Designing a nanobody against a Pseudonocardia MerR family regulator

The target, a MerR family transcriptional regulator from an unclassified Pseudonocardia (possibly one domain of it): MTDRPPTRANLASTSAAARSLGVHQSTLSRWASTGVVHPEARTVGGHMRWDLQKLRDELEAAGAVLPTSQD

The starting nanobody, numbered sequentially along its chain: QVQLVETGGGLVQAGGSLRLSCAASGNTSGIASMGWYRQAPGKQRELVAAIRSDGSTRYADSVQGRFTISRDNAKNAVYLQMNSLTPEDTAVYFCNAFEMLGGNPLNLEAYWGQGTQVTVSS

Structure prediction before any mutation:
């Protein structure tokens, strides 16, 4: 573990992150835009990049029960 | 709307303890969880601790065993007891609450406090 986050090379795209959670990409994008979850970085083109463990931690803390990833 | 009022924060010596408090007011009937995030200079904002309405808790690995979140359900207030503090815990700490709109776990809305500075000196 380090104090500094990794570069975006180890991070998931929004589509991959949404698949990992079992939600539509549009749901994850809405959560980011409304402050429910926080992307780790953005590319030069503006695309979000995600630390999947951090993302899951944020959603579990919020009490989200995800439809496809819990079972 | 939900308003969050934070108290606590300040300067503390390494190895010391500090307690943060946060109370929610306004329309609190839909709050599913409350908790704390932090953001240090040059670092990303990260979850610290959360407590859900059923009493279950979640902690970041870096604070597990040192920090304790608790909740007064009648007052919709949460407390973060921070023990064994190190300079790496220095950050702005934000209270937050999540609301499940219409009781739908996919329809979350976030509320944030103004943040309080915690500084741990060596």

Every structure and effect described here comes from computation rather than measurement.

1. Does S33G, in the binder's CDR1, affect how it binds the target? Result: It seems to, as predicted binding weakens. Neither version settles into a reliable position on the target, so contacts cannot explain the difference. The starting design remains the baseline.

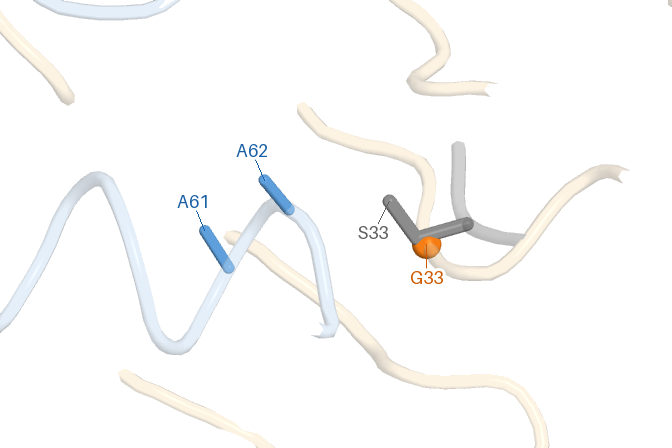
S33G near target Ala61 and Ala62, with the old side chain gray, the new one orange and target residues blue. The close-ups each come from a single predicted structure, whose polar contacts are dashed; the discussion ignores those that don't recur across predictions.

2. Is the CDR3 variant L106S at least as good as the baseline? Result: Yes, it is predicted to roughly match it. The baseline's placement is uncertain, and the small, polar Ser106 finds no lasting partner on the target. Leucine stays.

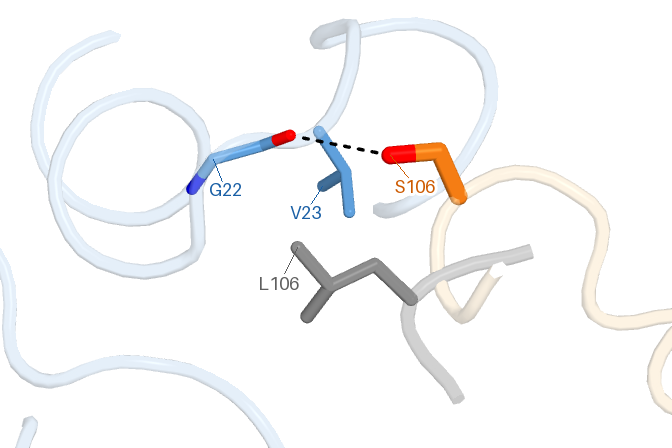
L106S near target Gly22 and Val23, with the old binder laid onto the new pose.

3. What does G30N+S33A+E109I do to the bound state? Result: The modelled complex is stabilised. A defined pose emerges, with CDR1's Ala33 against Ala62 in a target helix, while binder Asn30 and Ile109 make no persistent contact. A methyl group plausibly suits that nonpolar spot, but the three changes share the credit. All enter the baseline.

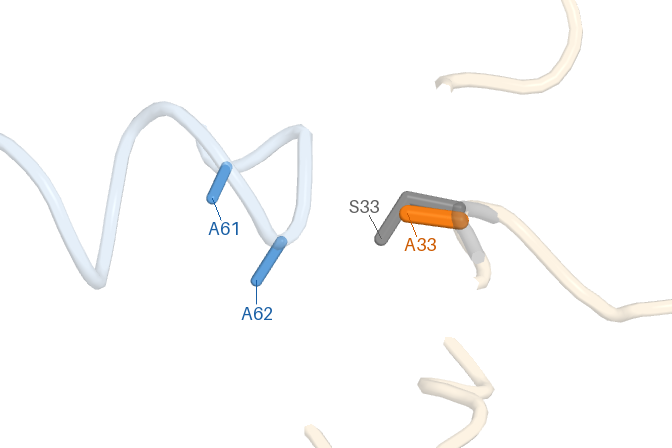
S33A beside target Ala61 and Ala62.

4. Does F98L, in CDR3, alter binding? Result: Apparently so, with weaker binding predicted. Phe98 rests against the target's Val36 and Ala62, linking a loop and a helix, whereas the leucine variant has no reliable pose. Being hydrophobic seems insufficient here, and the change is dropped.

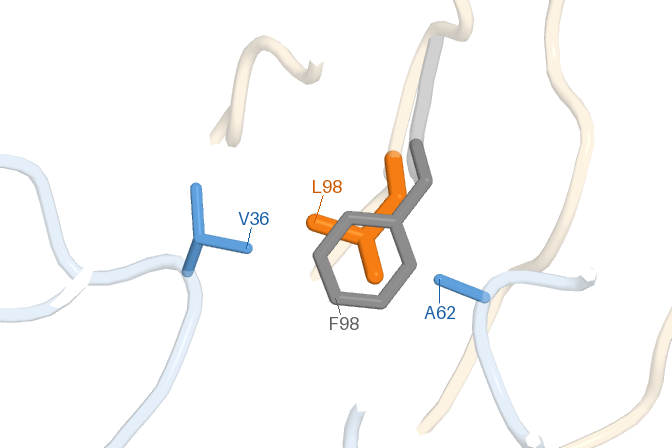
F98L with target Val36 and Ala62.

5. Does L108I, also in CDR3, measure up to the baseline? Result: Yes, the predictions are about level. Leu108 touches target Val36, and isoleucine adds Trp31 and Ala64. Binder Leu106 also gains target Val23, but binder Pro105 loses Ala64. The nonpolar contacts seem to be rearranged for no net benefit, so Leu108 stays.

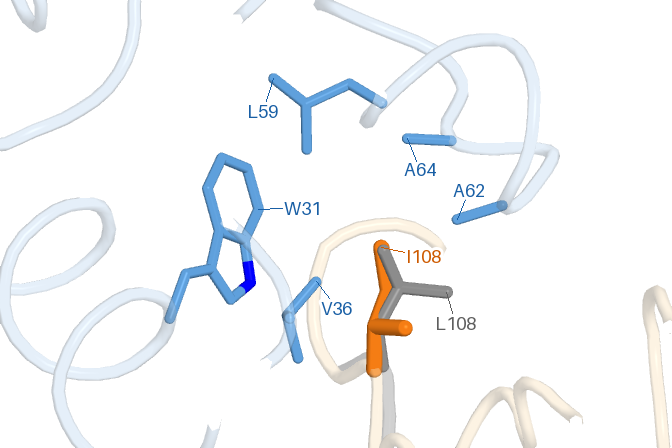
L108I among target Trp31, Val36, Leu59, Ala62 and Ala64.

6. How does A50L, in CDR2, affect the bound state? Result: It is predicted to destabilise it. Ala50 sits against Ala61 on the target helix, and with leucine the binder can no longer be placed with confidence. There is probably little room for a longer side chain. Alanine is kept.

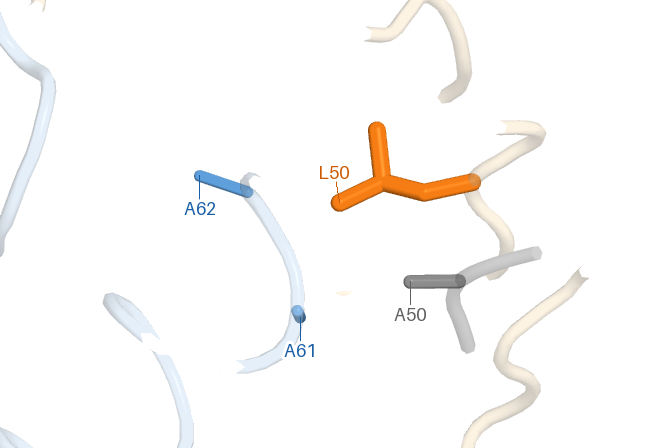
A50L facing target Ala61 and Ala62.

7. Does R52N+L106V+A110R make a difference to binding? Result: It seems to, as predicted binding weakens greatly. In the baseline, CDR2's Arg52 hydrogen-bonds to the target's Glu60 backbone and lies along Glu60 and Gly63. In CDR3, Leu106 leans on target Trp31 while its backbone bonds to Arg30 and Trp31, and Ala110 meets Val36. The variant has no dependable pose. Asparagine may be too short or the new arginine too bulky, but the effects cannot be separated. None is kept.

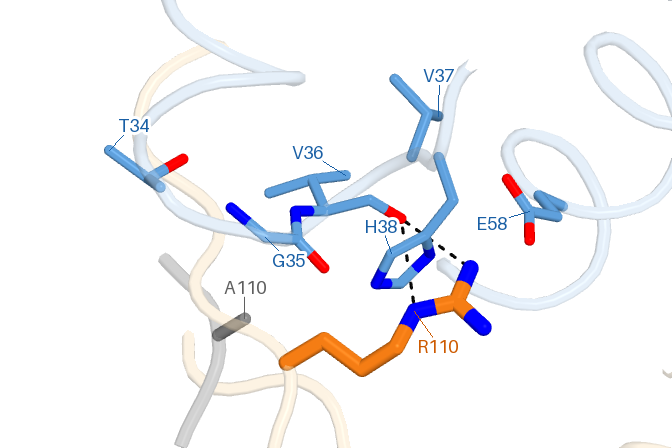
A110R beside the target stretch from Thr34 to His38, and Glu58.

8. Can the CDR2 variant R52H+R58L+Y59F equal the baseline? Result: No, it is predicted to fall far short. Besides Arg52 and its hydrogen bond, it gives up Arg58, which forms salt bridges with target Asp57 and Glu60; binder Tyr59 has no regular contact to lose. No convincing pose remains. Removing two positive charges beside an acidic helix is a likely cause, and the baseline stands.

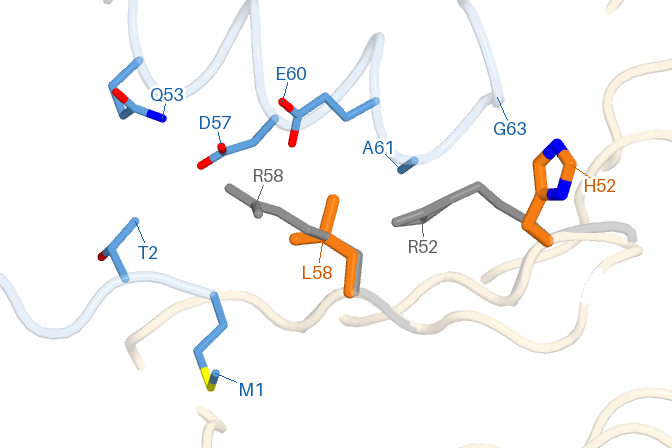
R58L and R52H near target Asp57, Glu60, Ala61 and Gly63, with the variant laid onto the earlier design's pose.

9. What is the impact of M100D, in CDR3, on the complex? Result: The computed complex is destabilised. Met100 only grazes target Ala62, Gly63 and Ala64, yet aspartate leaves the pose uncertain. These residues offer no positive charge to pair with a carboxylate, which may explain the loss. Methionine stays.

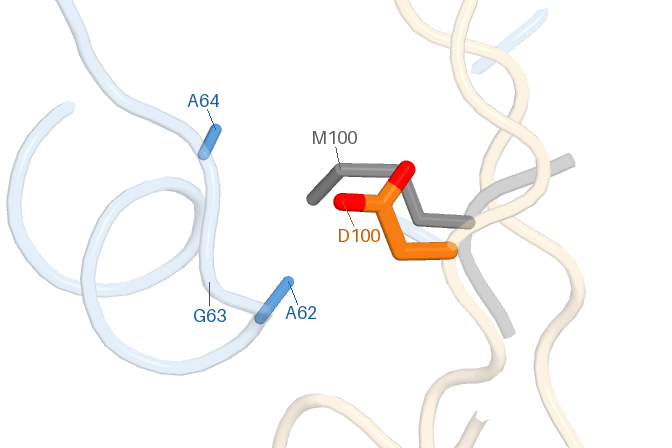
M100D near target Ala62, Gly63 and Ala64.

10. Does F98I influence binding? Result: It appears to, as predicted binding improves. Ile98 keeps the contact with target Ala62 but not the one phenylalanine makes with Val36, and binder Pro105 loses target Ala64. These losses do not explain a gain. Since leucine fares worse here, isoleucine's branching close to the backbone may matter. F98I joins the baseline.

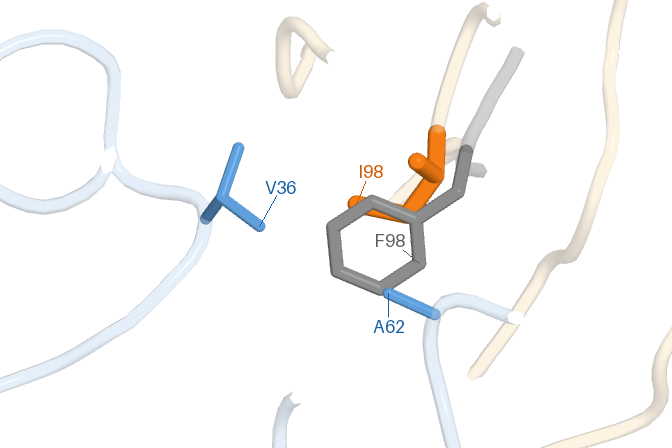
F98I with target Val36 and Ala62.

11. Does A33L+R52Y+I109V hold its own against the baseline? Result: No, its predicted binding is far weaker. The pose shifts, and binder position 33 moves from target Ala62 to Val36. Tyr52 trades arginine's bond with the Glu60 backbone for one with Glu58 and touches Ala61 and Ala62, while Val109 loses isoleucine's contact with Thr34. Binder Ala32, Leu47 and Ser53 find new contacts, but Leu47 and Ala50 leave target Ala61, and Arg58 loses its salt bridge to Asp57. The bulkier residues may displace the binder from the helix. All three changes are discarded.

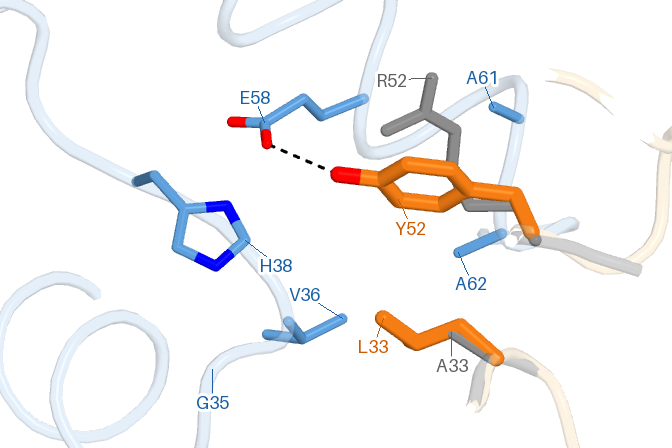
R52Y and A33L near target Val36, Glu58, Ala61 and Ala62, with the old binder laid onto the new pose.

12. How does the bound state respond to A33L+R52F+I98P? Result: It is strongly destabilised in the prediction, with no reliable pose. The changes replace both Ala33 and Ile98, which meet target Ala62, and phenylalanine cannot supply Arg52's hydrogen bond to the Glu60 backbone. Proline may also distort the base of CDR3. No single change can be blamed, and none is kept.

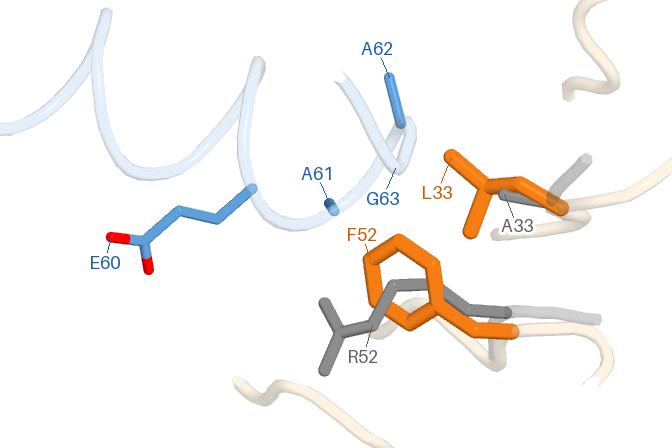
R52F and A33L by target Glu60 to Gly63, with the variant laid onto the earlier design's pose.

13. Does R58K, in CDR2, affect binding? Result: It seems to, with stronger binding predicted. In this baseline Arg58 pairs only with target Asp57. Lysine forms salt bridges with both Asp57 and Glu60 and also lies against Ala61. Its compact charged tip may fit better between two acids a helical turn apart. R58K is carried forward.

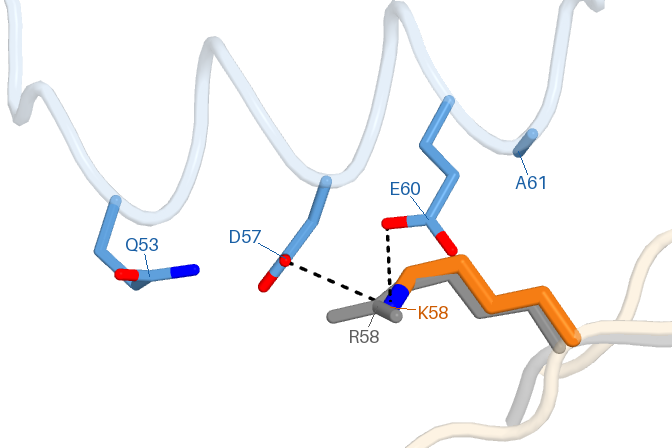
R58K with target Gln53, Asp57, Glu60 and Ala61.

14. Does K58P reach the standard of the baseline? Result: No, it is predicted to fall short. Proline forfeits both of lysine's salt bridges and only brushes target Ala61. Binder Arg52 gains a contact with Ala61, but that apparently cannot replace the charge pairing. Lysine stays.

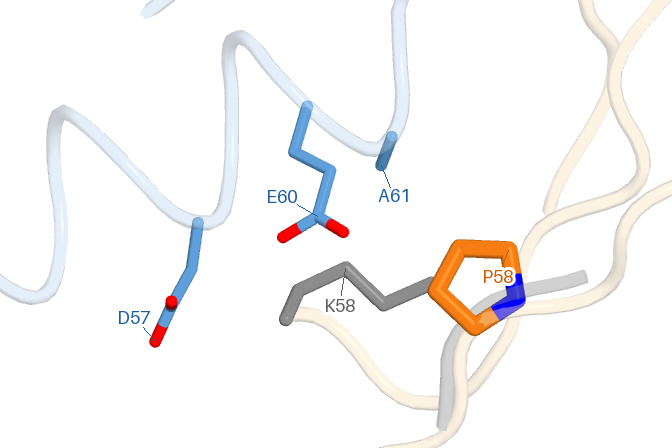
K58P with target Asp57, Glu60 and Ala61.

15. What effect does N107D, in CDR3, have on the bound state? Result: The modelled complex is essentially unaltered. Asparagine and aspartate both merely skim target Arg30. Opposite charges could attract, but no salt bridge appears, so Asn107 is retained.

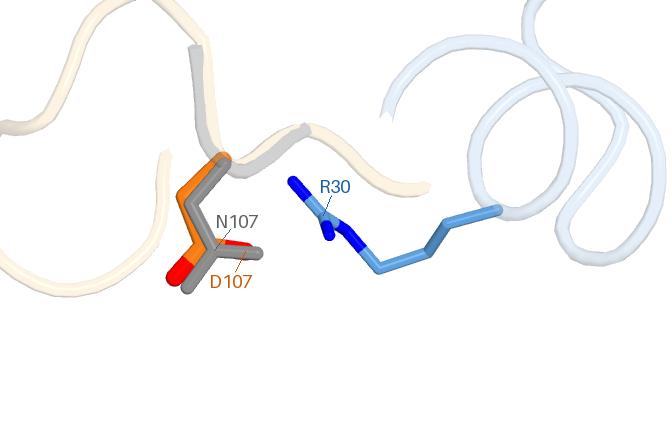
N107D near target Arg30.

16. Does A32L, in CDR1, matter for binding? Result: It appears to, as predicted binding improves. Ala32 lightly touches target Ala62, and leucine extends that faint contact to Gly63, while binder Leu106 loses target Leu66. Leucine may cover the end of the helix better, though such sparse contacts do not really account for the gain. A32L enters the baseline.

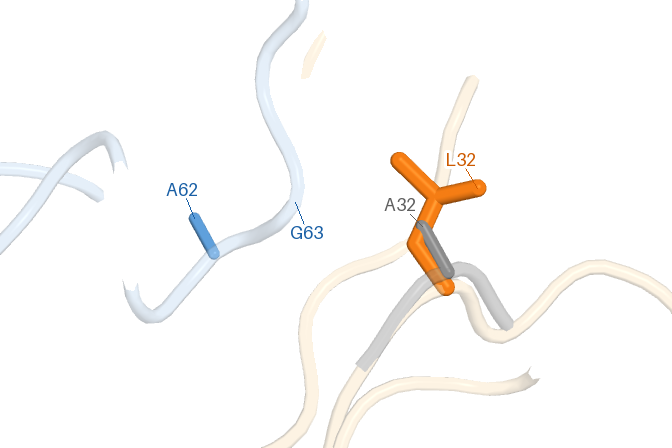
A32L near target Ala62 and Gly63.

17. Is A50W at least a match for the baseline? Result: No, it falls far short in the prediction. Tryptophan keeps the contact with target Ala61, adds Glu60 and hydrogen-bonds to the Asp57 backbone, while binder Leu32, Ala33 and Arg52 pick up contacts too. However, Ala33 comes off target Ala62, Leu47 off Ala61, and Lys58 no longer lies against Glu60. As with leucine here, bulk probably disturbs a close fit. Ala50 stays.

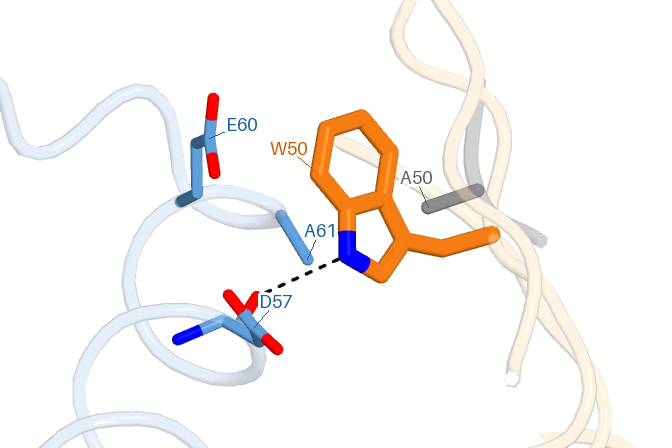
A50W against target Asp57, Glu60 and Ala61.

18. How does A33G affect the complex? Result: The computed complex is destabilised. Ala33 nestles against target Ala62, which glycine scarcely reaches. This single change suggests that the methyl group fills useful space, although glycine's flexibility could also contribute. Alanine is retained.

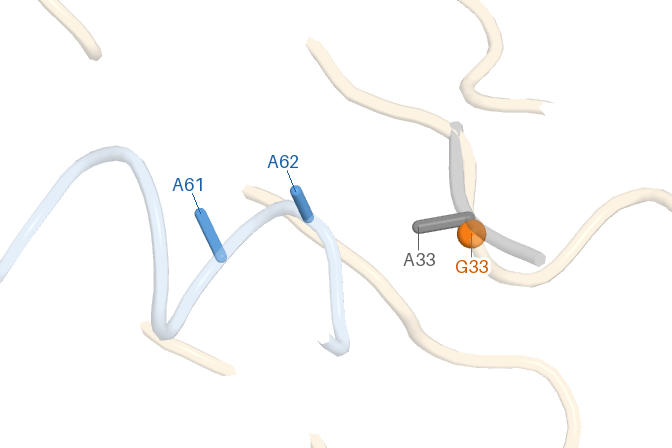
A33G beside target Ala61 and Ala62.

The best design carries G30N+A32L+S33A+R58K+F98I+E109I. It is predicted to bind far better than the start, with moderate confidence in its interface.

Its sequence: QVQLVETGGGLVQAGGSLRLSCAASGNTSNILAMGWYRQAPGKQRELVAAIRSDGSTKYADSVQGRFTISRDNAKNAVYLQMNSLTPEDTAVYFCNAIEMLGGNPLNLIAYWGQGTQVTVSS

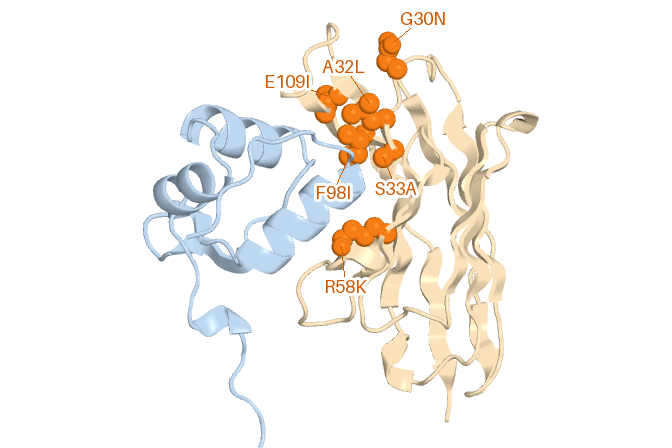
The whole final complex, with the target pale blue, the binder pale orange and side chains that differ from the start as orange spheres.

What does this target want from a binder? The predictions favor a close, nonpolar fit over its helix residues Ala61 and Ala62. That means alanine at binder positions 33 and 50, supported by Leu47 and by Ile98, which touches both Ala62 and Val36 in the final model. Leucine is preferred to alanine at the peripheral position 32. Beside this patch they favor positive residues: lysine at 58 to pair with target Asp57 and Glu60, and arginine at 52 to reach the Glu60 backbone, though Arg52 is only ever replaced alongside other changes.

In the model, CDR3's hydrophobic Leu106, Leu108, Ile109 and Ala110 cover target Trp31 and Thr34 to Val36, with backbone hydrogen bonds to Trp31 and Thr34. The framework, untested here, adds Tyr37 at target His38 and Glu58, Gln44 at Glu40, and Trp112 at His38.

The predictions disfavor bulk at binder position 50, glycine at 33, proline at 58, leucine at 98 and aspartate at 100. They also caution against counting on new contacts that come at the expense of the fit against the target helix.